A lone tryptophan stood out among the alanines of a long helix near the start of the target, a NERD domain-containing protein from Streptomyces. A 66-residue minibinder of two helices was modelled along this surface.

Target sequence: MRTPHARRAASTAARWAHGAEGEAHTARLLTPLQTAGWHLRHDLALPKSRVNLDHALVSPCGTALVVLDTKRWHRGKPTHLIGGRVHCGTDDRHGQVEAVARYAQRVATTLGLPVGQVAPLLVIHGSPITGGRLEAHTPHGLVHVLGTDGLLPTLHAAPQGRPNARAAGRLAARVDQHLRPYQQ

Starting binder sequence: GRKQRRALRFMAQAKRNLQEALRQFKEIIRASGGSEEKKRESIRRFRGMIERKIRKFRELRKAVLA

Here is the predicted structure of the unmutated complex.
């Protein structure tokens, strides 16, 4: 009887599989952005952290970087605000929203960018977003919380400067230099 | 046991889903505009991500079976 070890191993494997599927699905949804001049990177190491960064997106203008994390929340419970905090049904999930804002700050610091150039986004698979999109306030800034259907429209509607392939390429190279593919 | 078998089936399905995601990604990129060099690099990066995740599944599967 190896139930305690086997249960922990199975639980860990399930969590990893669930995250990997969501991350891959989000990466697929983002693919059309490449022909619009975006640079997409997936599954990156976040310095001085055990967690990975699901996605980093360099805008076509080269002046903005999007840090995007993926979560799968219960499809039978809406994602909405209660008292200014993001919930899935009645479950308080705001800590996960705050984490994305902290990831964006760490990326900005790592790359030597103004914090305003790094926008944190959280994509929710499964749980429907009341109103289609939420803006969540955290001590580390505003986080956009989106369903999968709102991902591309939100990115297309975001204010941007003129396309600048050289600037975008330079920022993408800086991302590659400092945010290496996740190994663990 | 019964819980062990369910975990293994879930992991097998997850692996199949990742392989399908790679297939779909390649189709989308190959159908898109842009240079062939950039397309190959995009596919290479995505395949690398999928393969890293599948390697992790093999490690975790061994832990479930132990």

All structures, and every verdict on whether a substitution helped, hurt or left binding alone, came from computation rather than measurement.

In the starting model, that tryptophan, target W16, was surrounded by binder K56, F57 and L60 from the second helix. The binder's first helix followed the target helix from A10 to T31, while its second also reached a target strand carrying R41, H42 and D43. Each candidate was made from the running best, initially this starting design, and compared with it.

Binder L18->I, in the first helix, was predicted to improve binding greatly. The leucine had only grazed target A20, E21 and A24, whereas isoleucine settled against all three. Binder A21 also gained contact with target A24, and binder S32 with target T35, although binder K53 lost its packing against target E23. Isoleucine branches closer to the backbone, which probably suited the shallow surface left by the target's alanines. This candidate became the running best.

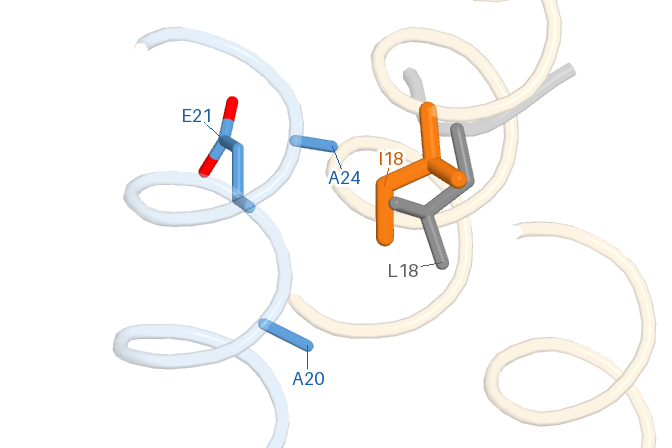
Binder L18->I beside target A20, E21 and A24, with the old side chain gray, the new one orange and target residues blue. In every panel, a dashed line is a polar contact in that particular model; some don't hold up in repeat predictions, and the text doesn't count them.

With R52->E in the binder's second helix, predicted binding was sharply reduced. Arginine had formed a salt bridge with target D43 and a hydrogen bond to the backbone of target Y182. Glutamate made neither and merely brushed target Y182 and Q184. Binder K53 picked up a salt bridge to D43, but this apparently could not make up for replacing a positive partner of that aspartate with a negative one.

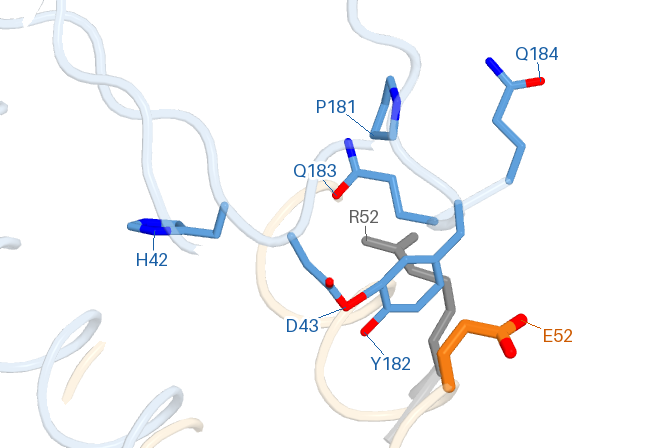
Binder R52->E with target D43, Y182, Q184 and their neighbors.

The substitution I29->L, late in the binder's first helix, was computed to be strongly unfavorable. Isoleucine had rested against both target T31 and Q34, and leucine kept only Q34. Binder I18 also lost contact with target E21, and binder K53 with target W16. Since the two side chains are the same size, the cost probably came from shape.

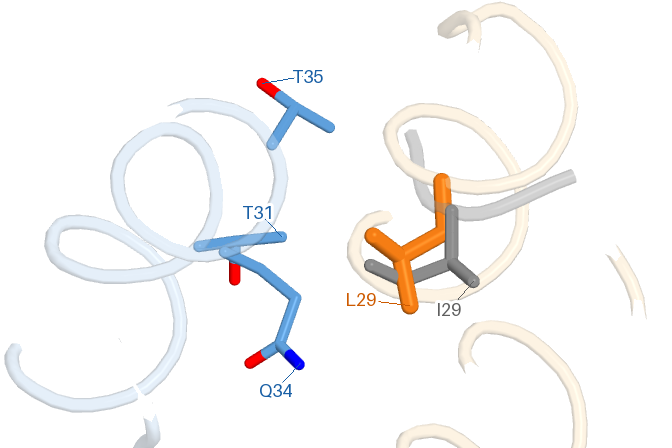
Binder I29->L next to target T31, Q34 and T35.

K53->N, in the binder's second helix, was expected to reduce affinity substantially. Lysine had lain against target W16 while pairing its charge with target E23. Asparagine hydrogen-bonded to W16 and touched target A20, but the salt bridge was gone, and packing elsewhere shifted with both gains and losses. A short, neutral side chain seemed a poor replacement for one that could serve both the ring and the acid.

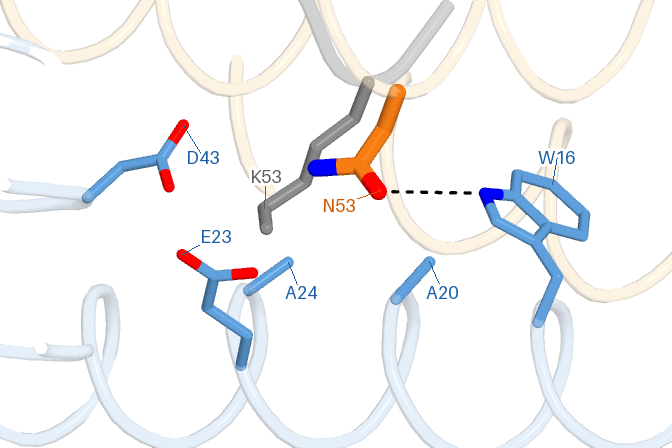
Binder K53->N among target W16, A20, E23, A24 and D43.

The candidate carrying A14->T in the first helix was predicted to impair binding severely. The binder's alanine had fitted against target A17 and E21, while threonine retained only A17. One turn along, binder I18 lost target A20 and E21, and beyond it binder A21 lost target A24. The helices probably approached too closely here to accommodate a larger, branched residue.

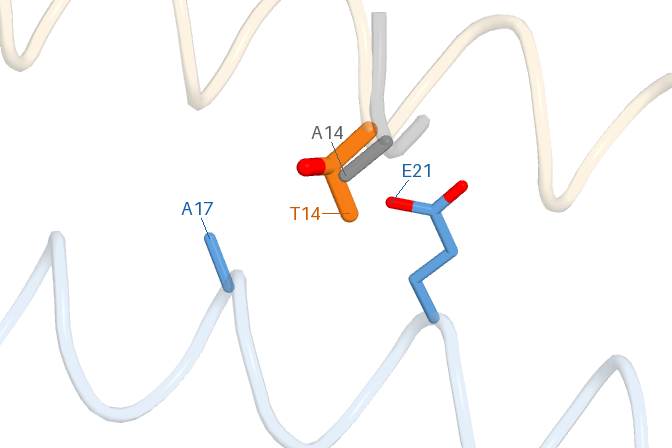
Binder A14->T facing target A17 and E21.

For Q24->D, also in the binder's first helix, predicted binding was greatly reduced. Glutamine had lain against target R28 and hydrogen-bonded to it. Aspartate stayed in contact and formed a salt bridge instead, but binder I18 and A21 both lost target A24. The shorter side chain may have engaged the arginine only at the expense of nearby packing, so complementary charge was not enough.

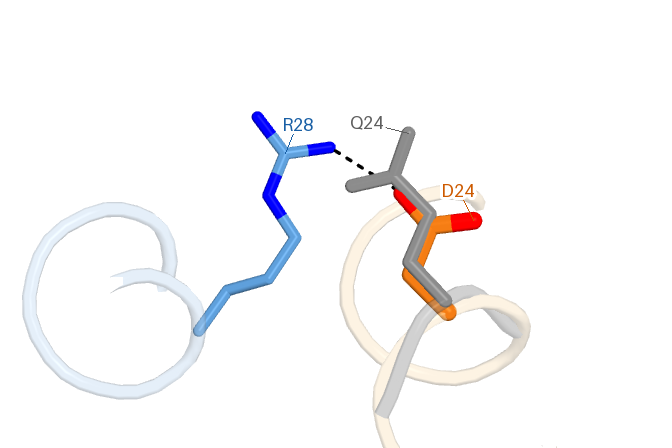
Binder Q24->D alongside target R28.

Binder I28->N, a turn further along that helix, was computed to be highly unfavorable. Isoleucine had covered target T31, which asparagine scarcely reached, and the contact between binder A21 and target A24 disappeared. Threonine offers a methyl group as well as a hydroxyl, and the result suggested that this spot was better treated as a nonpolar surface.

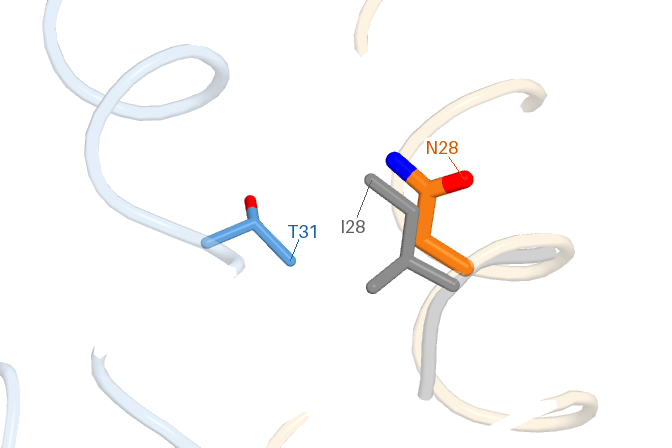
Binder I28->N opposite target T31.

R45->A, in the binder's second helix, was expected to reduce affinity by a wide margin. Arginine had formed a salt bridge with target D176 and leaned on target R41, despite their shared positive charge. Alanine made no lasting contact with the target, and neighboring binder F46 lost target H42. Any relief from charge repulsion was apparently outweighed by the missing salt bridge and packing.

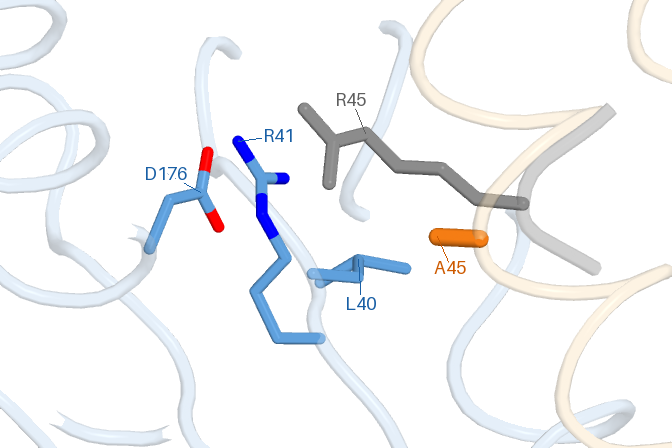
Binder R45->A near target L40, R41 and D176.

Binder I29->V was predicted to impair binding heavily. Valine kept the branching of isoleucine but, being one carbon smaller, lost target T31 and only skimmed target Q34. Binder A21 lost target A24, while binder Q4 gained a hydrogen bond to target R2. Taken with the leucine result, this suggested that spanning T31 and Q34 required both the reach and the shape of isoleucine.

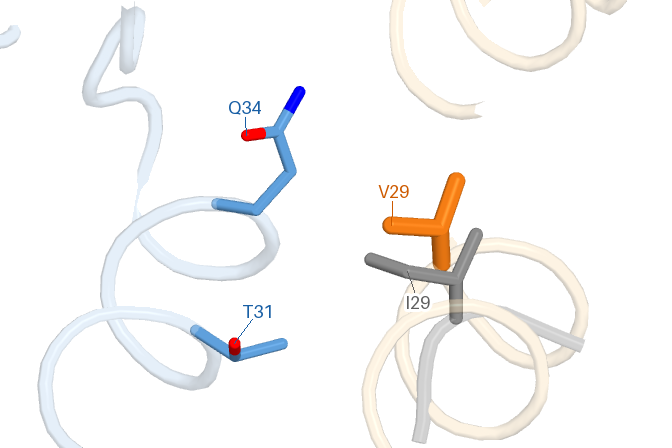
Binder I29->V with target T31 and Q34.

Predicted binding was reduced by K56->V in the binder's second helix. Both side chains touched target W16, and valine added target Q184, while binder Q4 came against target R2. These contacts did not explain the decline. Valine's lower preference for helices was one possible cause, and the running best still carried only L18->I.

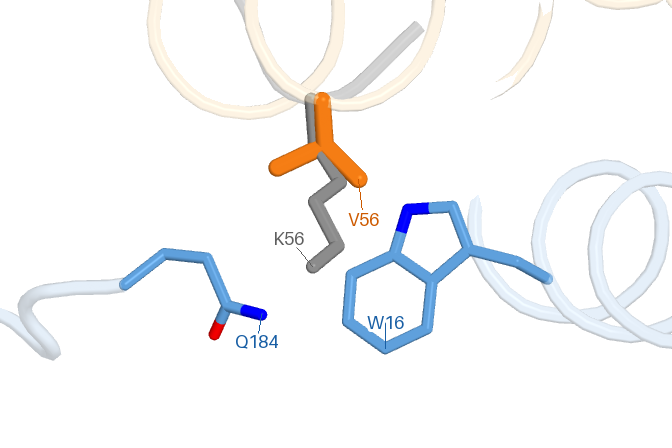
Binder K56->V beside target W16 and Q184.

At the adjacent binder position, F57->L was expected to enhance affinity considerably. Phenylalanine and leucine both lay against target W16 and A17, so the gain could not be traced to a new partner. A smaller, more adaptable nonpolar side chain may have fitted beside the tryptophan more easily than a rigid ring. The candidate became the running best, carrying both L18->I and F57->L forward.

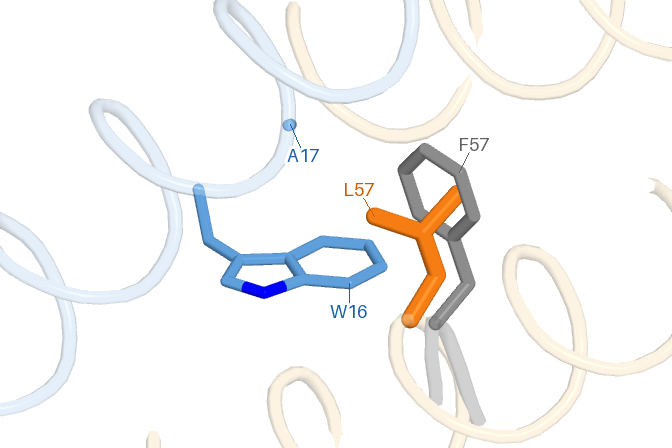
Binder F57->L against target W16 and A17.

I50->M, in the binder's second helix, was computed to be very unfavorable. Methionine made firm contact with target A24, which isoleucine had hardly reached. In the first helix, however, binder F10 lost target A17, binder A14 lost target E21, and binder I18 lost target A20. The longer side chain may have acted as a wedge, improving its own contact while displacing the other helix.

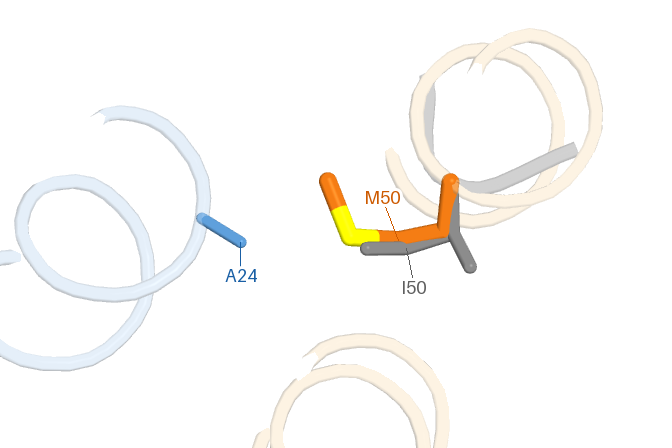
Binder I50->M near target A24.

The neighboring binder substitution M49->E left predicted binding much reduced. Methionine had stretched across target H42 and D43 on the strand. Glutamate kept H42 and hydrogen-bonded to its backbone but lost D43, and far away binder K3 gained a hydrogen bond to target S11. Placing a carboxylate near an aspartate, where a nonpolar side chain had been, probably cost more than the new bonds returned.

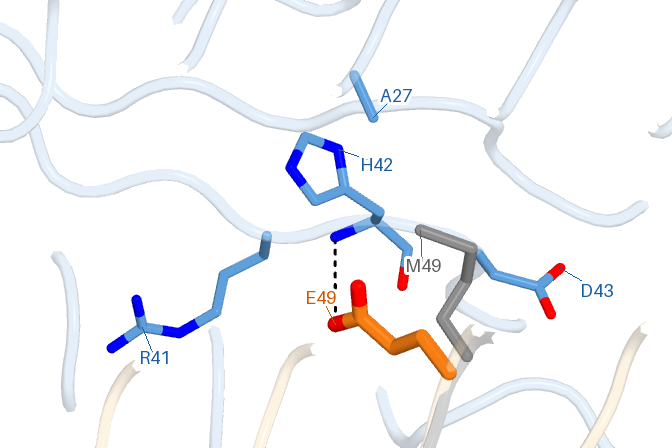
Binder M49->E among target A27, R41, H42 and D43.

Binder I18->L, which restored the starting residue with L57 now present, was predicted to impair binding markedly. Close packing against target A20, E21 and A24 gave way to glancing contact with the two alanines. Binder A21 lost target A24, and binder K53 regained its packing against target E23. This largely mirrored the earlier comparison, so the preference for isoleucine held with either residue at binder position 57.

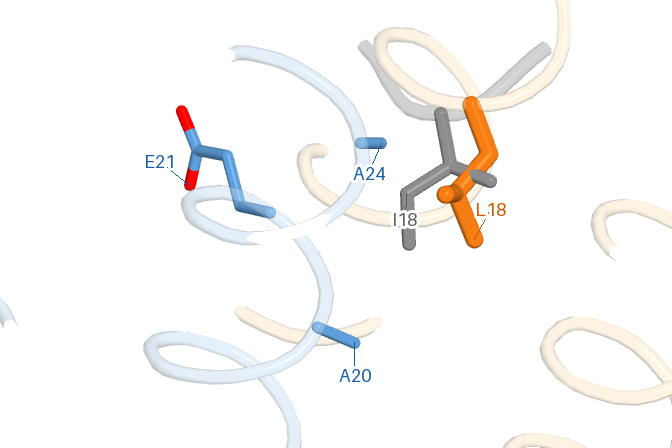
Binder I18->L facing target A20, E21 and A24.

The candidate with R52->L was expected to reduce affinity. In the running best, the binder's arginine touched target D43 and Y182 and formed a salt bridge with the former. Leucine retained only a faint contact with Y182. The penalty was milder than that of glutamate on the earlier background, consistent with both variants losing the salt bridge and only glutamate adding repulsion.

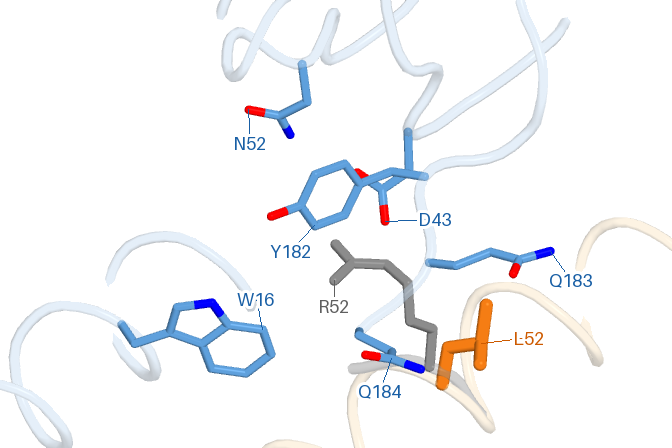
Binder R52->L with target residues including W16, D43 and Y182.

Predicted binding was essentially unchanged by A66->G at the binder's C-terminus. Alanine had made only marginal contact with target M1 and A6, and glycine had no persistent partner. This loop position seemed to contribute little to the interface, and the substitution was not carried forward.

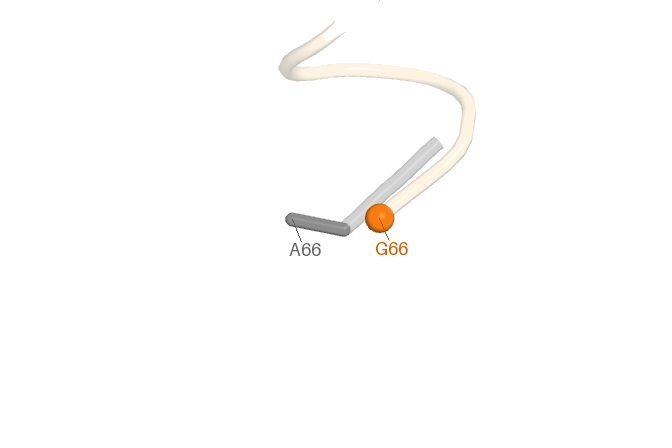
Binder A66->G, with no target residue close enough to be drawn.

Binder Q24->T was computed to be strongly unfavorable. Threonine still touched target R28 but lacked glutamine's hydrogen bond, and at the far end of the interface binder V64 lost target A9. Threonine and aspartate are both shorter than glutamine, which suggested that the polar group needed enough reach to meet the arginine without disturbing the rest of the fit.

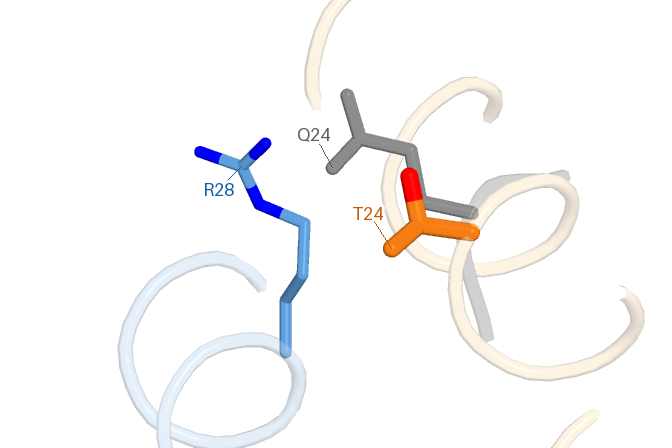
Binder Q24->T next to target R28.

K3->R, near the binder's N-terminus, was expected to leave affinity about the same. Lysine had just brushed target A10. Arginine rested against A10 and target R2, bringing two positive charges together, while binder V64 lost target A9. The gains and costs may have cancelled, or this edge of the interface may have mattered little. The running best kept its lysine.

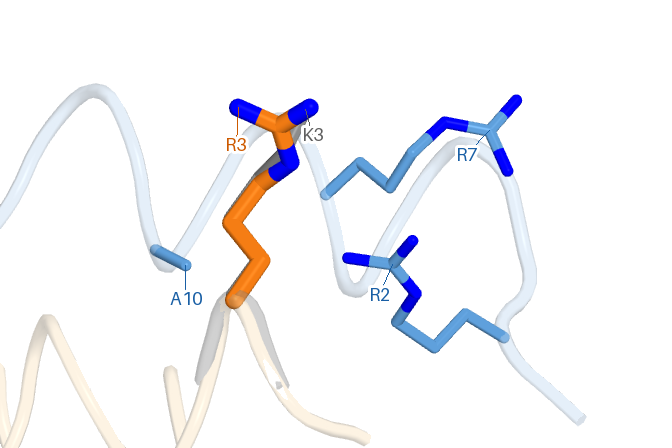
Binder K3->R near target R2, R7 and A10.

The best design overall combined L18->I with F57->L. Its predicted binding was greatly improved over the start, and its interface was modelled with confidence.

Final binder sequence: GRKQRRALRFMAQAKRNIQEALRQFKEIIRASGGSEEKKRESIRRFRGMIERKIRKLRELRKAVLA

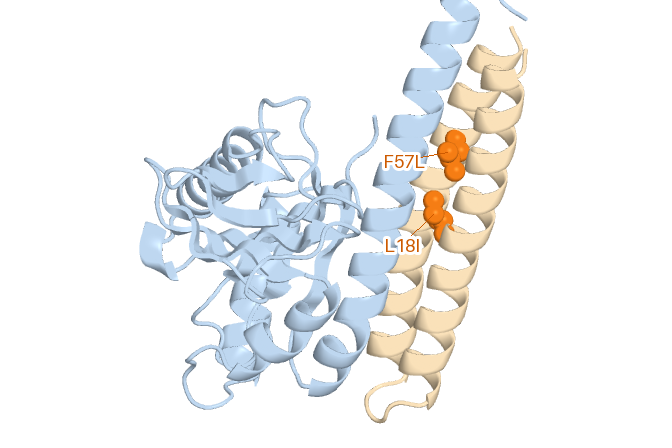
The whole final complex, with the target pale blue, the binder pale orange and the substituted binder side chains I18 and L57 as orange spheres.

The predictions favored a binder that fitted closely along the target's alanine-rich helix. On the binder's first helix, that meant a small alanine at position 14, isoleucine at 18 against target A20, E21 and A24, and isoleucines at 28 and 29 over target T31 and Q34. On the second helix, leucine was preferred to phenylalanine at 57 beside target W16, lysine to valine at 56, and methionine to glutamate at 49 across target H42 and D43.

Around this packing, the models favored long polar side chains: binder Q24 for target R28, and binder R45, R52 and K53 for target D176, D43 and E23, respectively. They argued against shortening these residues or removing the positive charges, placing an acid near target D43, enlarging binder position 14, or lengthening binder I50 to methionine. Even close relatives of isoleucine were disfavored at binder positions 18 and 29, and only the conservative substitutions near the chain ends, at 3 and 66, left predicted binding about where it was.